Side-chain swaps in a minibinder against Stage III sporulation protein AG

The target was Stage III sporulation protein AG from Blautia.

Target sequence: MQSPETEGSGEKQQLERELEELLRQVEGIGEIRVMLTLEEENNSIYASESGGTKVAGVLIAAQGADDLTVVQNIQEAVQALFQVEAHKIKVMKMK

Starting minibinder sequence: PPLELEEIREAIRAAVEFLRAARRRRIGTQEALAAAIRELRAFRRYNGSGGPLRDFFRALAERLQ

Computed backbone of the complex, before any changes:
């Protein structure tokens, strides 16, 4: 255990692996790597909506990401699952 | 409002099981995923972020019959 306050980073890595497993099930995707950026809500004016950690960005590198249909499916899946806007999702081709 | 990380993890796990069911039924996984995501967006718009996503994907998988 590197730090007692990195509990969120352990969850981040688990999410990355699980999203990789999901996308690996999709036809046309070969090797894949997911990297998440998490952000904590601090000093929120919504005190009644006490903030948890949220996904601030998603970077996906995948073999097969030169097919626009595959890229669109990945983007839409991540948007719906994570409830993030499209501009926070980056999908790039992996050799 | 942002989702809790555990809700996202449960949704992903259920989606994996849904896609595995689609593969066993010889349904294209790109097509299955696209359809499921459209219904998930409608589900969340109606029920908010707190809906039981495991039950959602299970019900969707049963419709593959």
């Amino acid at each position: 255990m590197q730090s007692p306050e990195t509990e969120g980073s352990g969850e981040k890595q688990q999410l990355e692996r699980e999203l990789e497993e999901l996308l690996r099930q999709v036809e046309g995707i070969g090797e894949i790597r997911v990297m998440l950026t998490l952000e904590e809500e601090n000093n929120s004016i919504y005190a009644s909506e006490s903030g948890g950690t949220k996904v601030a960005g998603v970077l996906i590198a995948a073999q097969g990401a030169d097919d626009l249909t595959v890229v669109q499916n990945i983007q839409e899946a991540v948007q719906a699952l994570f409830q993030v806007e499209a501009h926070k999702i980056k999908v790039m081709k992996m050799k | 409002p942002p989702l809790e990380l555990e809700e996202i993890r449960e949704a992903i796990r259920a989606a994996v099981e849904f896609l595995r069911a689609a593969r066993r039924r010889r349904i294209g996984t790109q097509e299955a995923l696209a359809a499921a995501i459209r219904e998930l967006r409608a589900f969340r718009r109606y029920n908010g972020s707190g809906g039981p996503l495991r039950d959602f994907f299970r019900a969707l998988a049963e419709r593959l019959q």

All structures and binding outcomes described here were predicted by computation, and none came from an assay.

The first mutant carried p.Thr29Met in binder helix 2, where threonine had hydrogen-bonded to the backbone of target Gln25 and Glu27. It was predicted to bind more weakly than the starting design, which remained the running best. Methionine lay against target Gln25, Val26 and Glu27, but only its main chain formed a hydrogen bond, suggesting that the threonine hydroxyl had mattered.

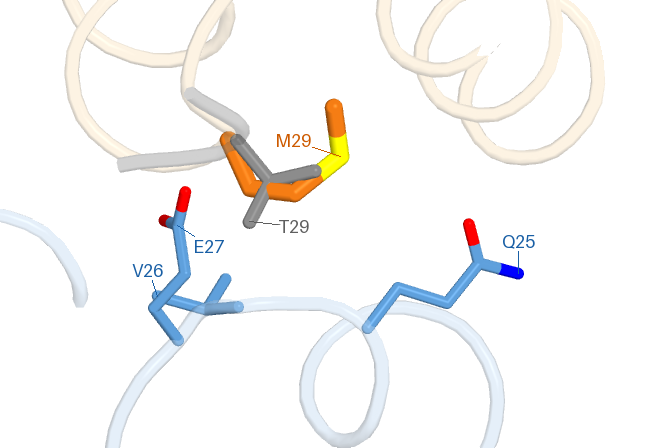
The p.Thr29Met swap beside target Gln25, Val26 and Glu27, with the old side chain gray, the new one orange and target residues blue. The close-ups each come from a single predicted structure, whose polar contacts are dashed; only those that persist from model to model count as bonds in the text.

The swap p.Pro2Leu replaced a loop proline that rested on target Lys54. Predicted binding was essentially unchanged, and proline stayed. Leucine only grazed target Thr53, so the original contact probably contributed little.

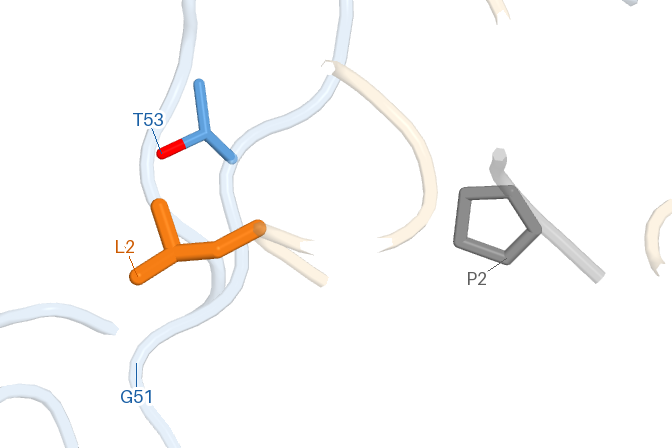
The p.Pro2Leu swap near target Gly51 and Thr53, with the old binder overlaid on the new pose.

In helix 2, p.Gln30Ile removed a glutamine that touched target Val26 and Glu27 and hydrogen-bonded to the latter's backbone. Modelled binding stayed about level, and the swap was not kept. Isoleucine met target Glu27 and Val70, perhaps offsetting the lost bond with nonpolar contact.

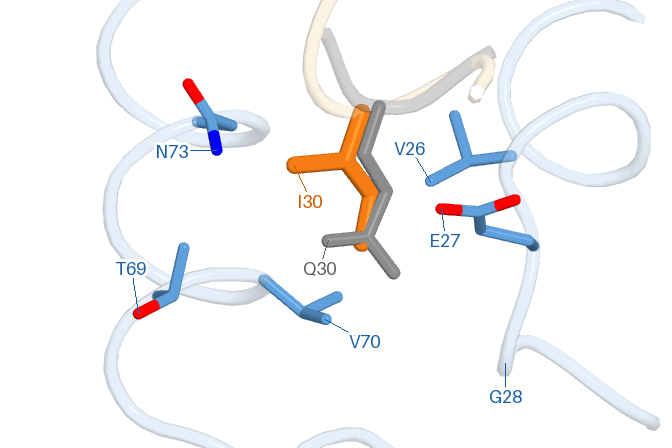
The p.Gln30Ile swap among target Val26, Glu27 and Val70.

The next mutant combined p.Glu4Thr, p.Ile12Trp and p.Ile27Tyr. Binder Glu4 and Ile27 lay in loops without lasting target contact, whereas Ile12 in helix 1 nestled among target Glu18, Leu19, Leu22 and Phe82. The mutant was predicted to bind far more weakly. No reliable complex emerged; tryptophan may have been too bulky for this largely hydrophobic site, although it was not tested alone.

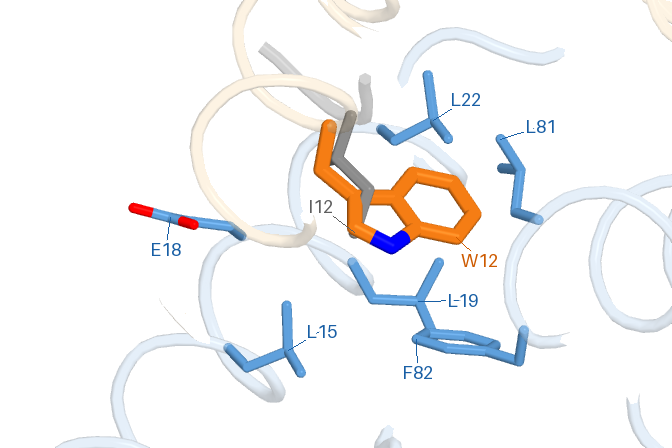
The p.Ile12Trp swap with target Glu18, Leu19, Leu22 and Phe82.

With p.Arg23Lys, helix 1 gave up an arginine that hydrogen-bonded to target Gln25. This made no appreciable difference to predicted binding, and arginine was retained. Lysine formed a bond to the same residue, so either donor apparently served.

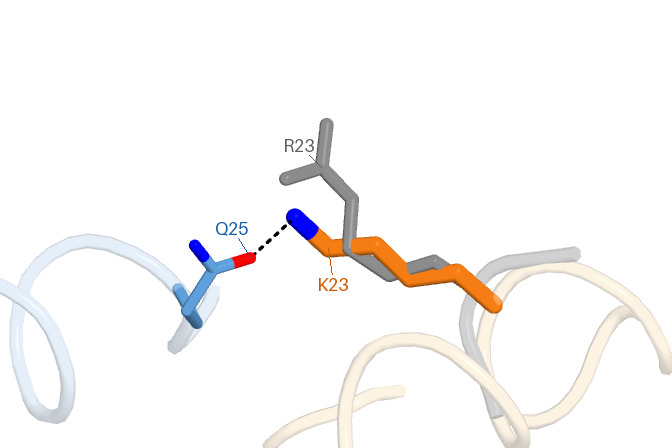
The p.Arg23Lys swap beside target Gln25.

The swaps p.Ala15Val and p.Val16Leu enlarged two helix 1 residues touching target Leu22, while p.Gln30Tyr replaced the glutamine bonded to target Glu27. Together they weakened predicted binding. Both enlarged residues still reached Leu22, and tyrosine bonded instead to the backbone of target Thr69, but binder Leu19 lost target Leu22 and Gln25. The added bulk may have disturbed the seating of helix 1.

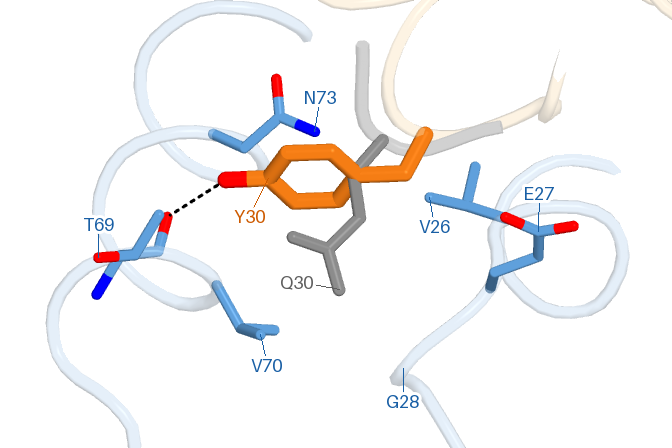
The p.Gln30Tyr swap among target Val26, Thr69, Val70 and Asn73.

Another mutant joined p.Ile8Ala in helix 1 with p.Ala34Arg and p.Arg44Ile in helix 2. Ile8 had contacted target Leu15 and Phe82, Ala34 had brushed target Asn73, and Arg44 had touched target Gln83 and bonded to the backbone of target Ala80. The model had it binding more weakly. Arg34 leaned on Asn73, but Ala8 kept only Phe82 and Ile44 only Gln83, and either loss could have been responsible.

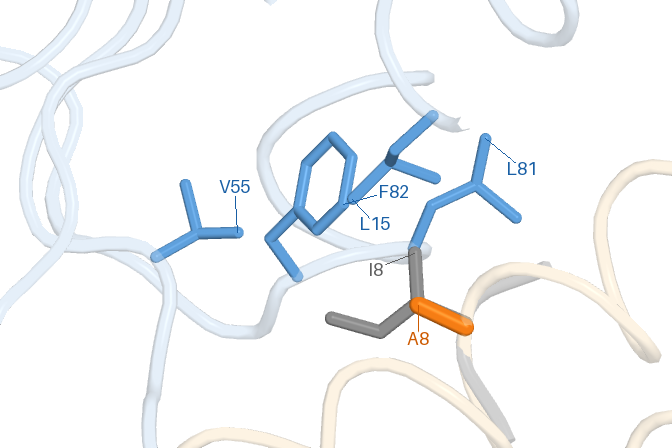
The p.Ile8Ala swap near target Leu15 and Phe82.

The single swap p.Gly28Thr altered the loop just before helix 2, where glycine had only skimmed target Glu27. Predicted binding fell sharply, and the binder could not be placed with confidence. Glycine permits backbone angles that are unfavorable for a branched residue, and the turn may have needed them to position binder Thr29.

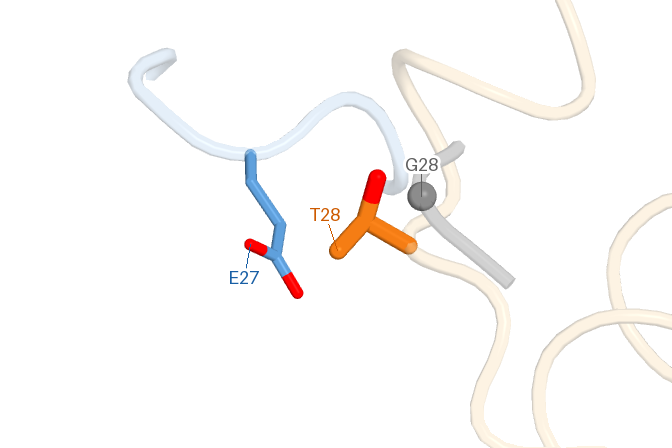
The p.Gly28Thr swap beside target Glu27.

At the start of helix 1, p.Leu5Ile changed a residue lying against target Glu11, Leu38 and Thr53. The mutant was predicted to bind about as tightly as the running best, which it did not replace. Isoleucine traded target Leu38 for Leu15 and Lys54, suggesting a site tolerant of either shape.

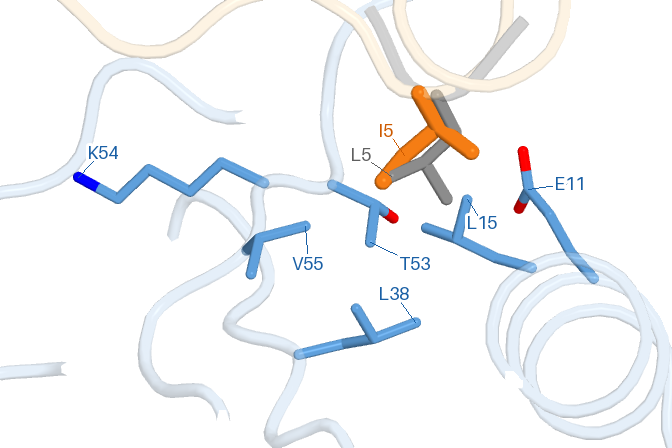
The p.Leu5Ile swap among target Glu11, Leu15, Leu38 and Thr53.

The swaps p.Ile8Ala and p.Arg44Ile recurred with p.Phe57Arg. The first two replaced residues contacting target Leu15, Phe82, Ala80 and Gln83, while Phe57 in helix 3 had no persistent target partner. This mutant was expected to bind much more weakly. It yielded no dependable pose, so contacts could not apportion the loss.

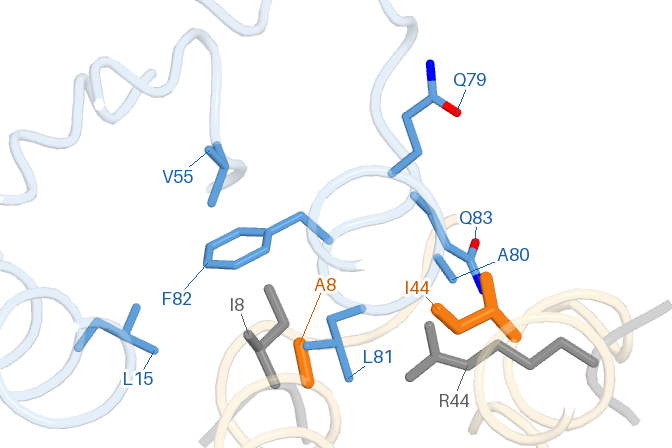
The p.Arg44Ile and p.Ile8Ala swaps, overlaid on the earlier pose, near target Leu15, Ala80, Phe82 and Gln83.

Next came p.Ala15Lys, p.Leu33Phe and p.Arg41Glu. Ala15 had touched target Leu22; in helix 2, Leu33 had sat on target Ala77 and Arg41 had grazed target Glu76 and Gln79. Computed binding was far weaker, with no trustworthy placement. A charge beside leucine, a ring crowding alanine and an acid near glutamate were all plausible causes.

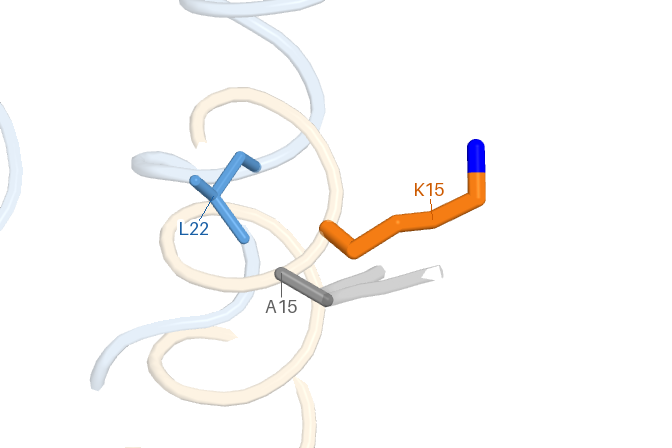
The p.Ala15Lys swap, overlaid on the earlier pose, beside target Leu22.

A further mutant carried p.Glu4Leu, p.Leu40Ile and p.Arg44Tyr. Glu4 had lacked a steady partner, Leu40 in helix 2 had rested on target Ala80, and Arg44 had engaged target Ala80 and Gln83. It was predicted to bind more tightly and became the running best. Tyr44 hydrogen-bonded to Gln83, whereas Leu4 scarcely reached target Ser50 and Ile40 held no steady contact. Tyrosine was thus the likeliest contributor, although its effect was not isolated.

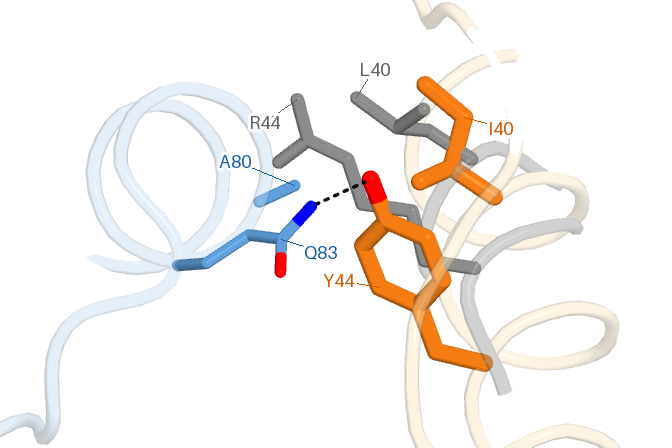
The p.Arg44Tyr and p.Leu40Ile swaps near target Ala80 and Gln83, with the old binder overlaid on the new pose.

On that background, p.Leu4Ala, p.Ile12Phe and p.Gln30Asn changed the residues that respectively brushed target Ser50, sat between target Leu19, Leu22 and Phe82, and bonded to target Glu27. A large drop in predicted binding followed. Ala4 made no steady contact, Asn30 kept the bond and Phe12 additionally reached target Leu15 and Leu81. However, binder Leu19 left target Leu22, and Thr29 lost its main-chain bond to Glu27. The ring may have wedged the surfaces apart, consistent with the earlier tryptophan mutant.

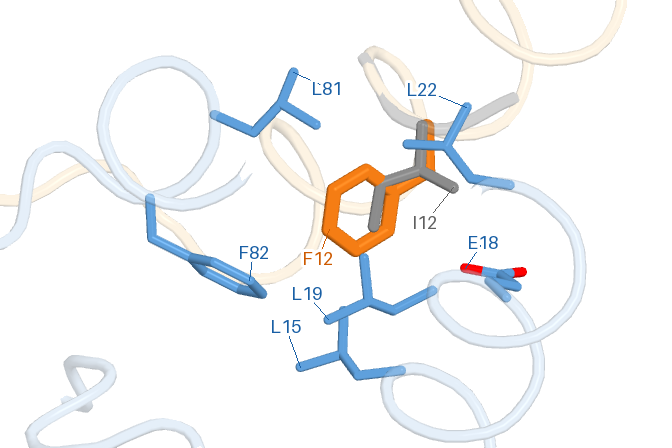
The p.Ile12Phe swap among target Leu15, Leu19, Leu22, Leu81 and Phe82.

The swaps p.Pro2Asp, p.Gln30Glu and p.Leu53Ile replaced the proline on target Lys54, the glutamine at target Val26 and Glu27, and a loop leucine on target Leu81. The mutant was predicted to bind far more weakly. Its pose was uncertain, but glutamate lacks glutamine's hydrogen-bond donor and might have been repelled by Glu27. The other swaps could also have contributed.

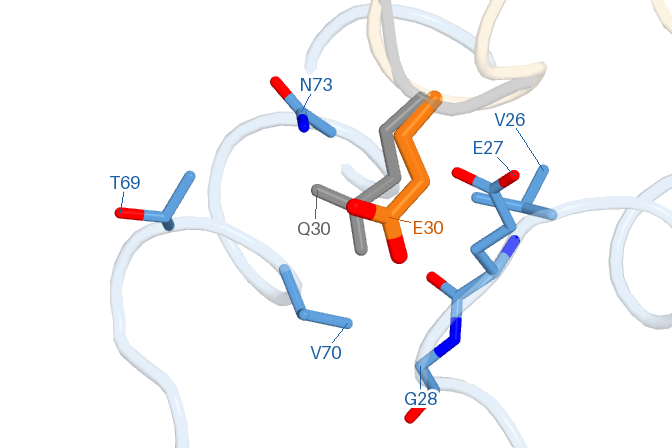
The p.Gln30Glu swap, overlaid on the earlier pose, near target Val26 and Glu27.

In another combination, p.Pro2Arg, p.Ile8Ala and p.Val16Arg altered residues touching target Lys54, Phe82 and Leu22, respectively. Modelled binding weakened greatly. Those contacts survived, and Arg16 added a salt bridge to target Glu21, but binder Arg9 lost target Gln14 and its bridge to Glu18, and binder Leu3 left target Gln83. Helix 1 may have shifted without two of its branched hydrophobic side chains.

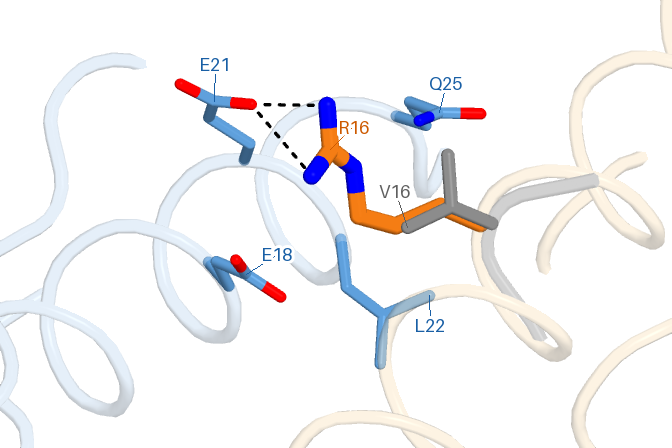
The p.Val16Arg swap near target Glu18, Glu21 and Leu22.

The swaps p.Leu4Glu and p.Ile40Leu restored starting residues at positions then making little or no contact, while p.Ala15Met lengthened the residue on target Leu22. Predicted to bind more tightly, this mutant became the running best. Met15 spanned target Leu22 and Leu81, Leu40 met target Ala80 and Leu81, and Glu4 stayed free. Fuller burial of Leu81 plausibly helped, with flexible, uncharged methionine fitting where valine and lysine may not have, but no swap was tested separately.

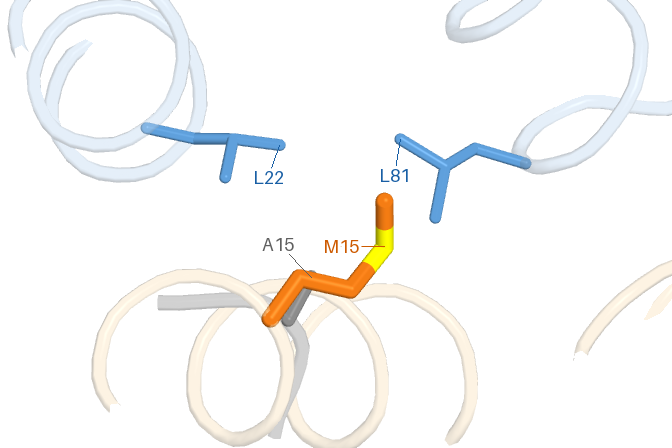
The p.Ala15Met swap beside target Leu22 and Leu81.

Helix 1 then received p.Ile12Arg, p.Arg13Pro and p.Arg20Asn. Ile12 had contacted target Glu18, Leu19, Leu22 and Leu81, while Arg13 and Arg20 had formed salt bridges with target Glu18 and Glu21. The prediction was for much weaker binding, and no credible complex formed. A buried charge, a helix-breaking proline and the removal of the bridges could each have contributed.

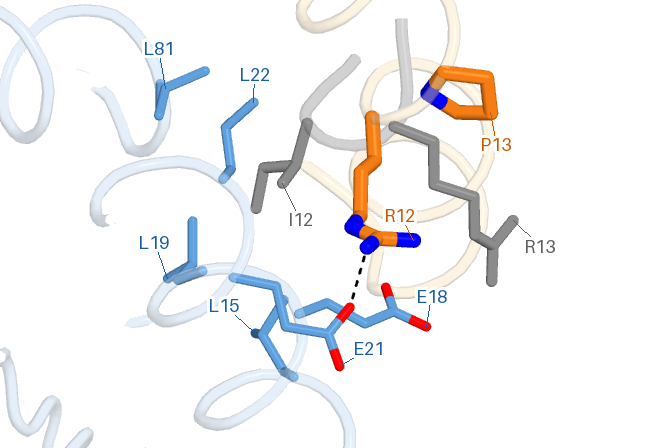
The p.Ile12Arg and p.Arg13Pro swaps near target Glu18, Leu19, Leu22 and Leu81.

The swap p.Phe57Arg was made alone, at the helix 3 position without steady target contact. The mutant was predicted to bind more tightly and was carried forward. Arginine made no lasting contact either, although binder Leu3 regained target Gln83 and binder Leu19 regained target Leu22. The effect was presumably indirect, and the contacts did not explain it.

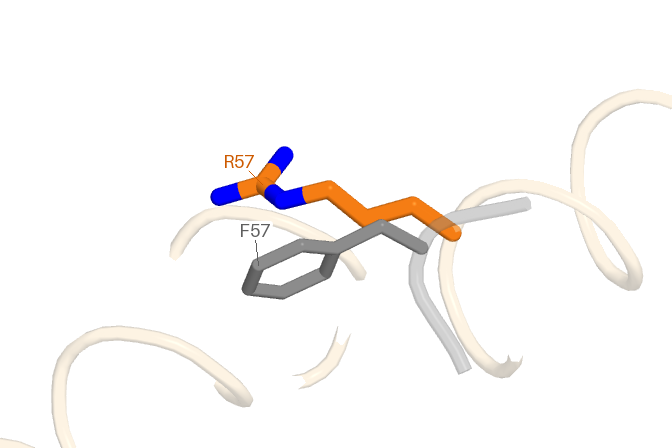
The p.Phe57Arg swap, with no target residue near enough to draw.

This mutant was the best overall. It differed from the start by p.Ala15Met, p.Arg44Tyr and p.Phe57Arg, and was predicted to bind far more tightly, through a confidently modelled interface.

Final sequence: PPLELEEIREAIRAMVEFLRAARRRRIGTQEALAAAIRELRAFYRYNGSGGPLRDFRRALAERLQ

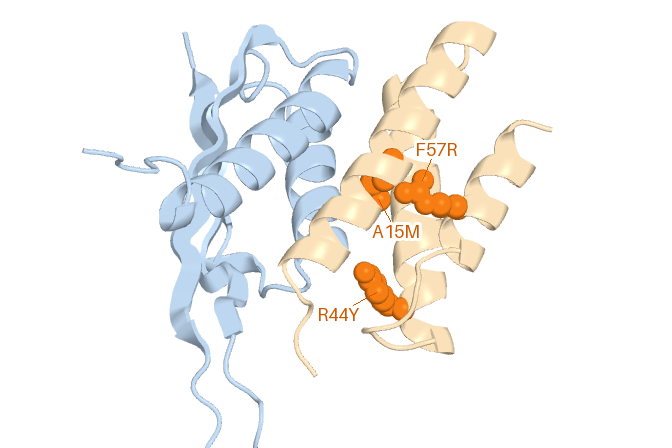
The final complex, with the target pale blue, the binder pale orange and side chains differing from the start as orange spheres.

Overall, the predictions favored aliphatic binder side chains over the target's hydrophobic surface of Leu15, Leu19, Leu22, Ala77, Ala80, Leu81 and Phe82. Binder helix 1 supplied Ile8, Ile12, Met15, Val16 and Leu19, and helix 2 supplied Leu33, Ile37 and Leu40. At the rim, binder Arg9, Arg13 and Arg20 paired with target Glu18 and Glu21, Thr29 bonded to the target backbone, and Tyr44 rested on target Gln83. Arginine was favored at binder position 57 in the final background, while positions 2, 5, 23 and 30 each tolerated a single swap.

The predictions disfavored methionine in place of binder Thr29 and, more strongly, threonine in place of Gly28. With less certainty, because the swaps came in groups, they also argued against shrinking Ile8, aromatic rings at position 12, charges at positions 12, 15, 16 or 30, and proline within helix 1.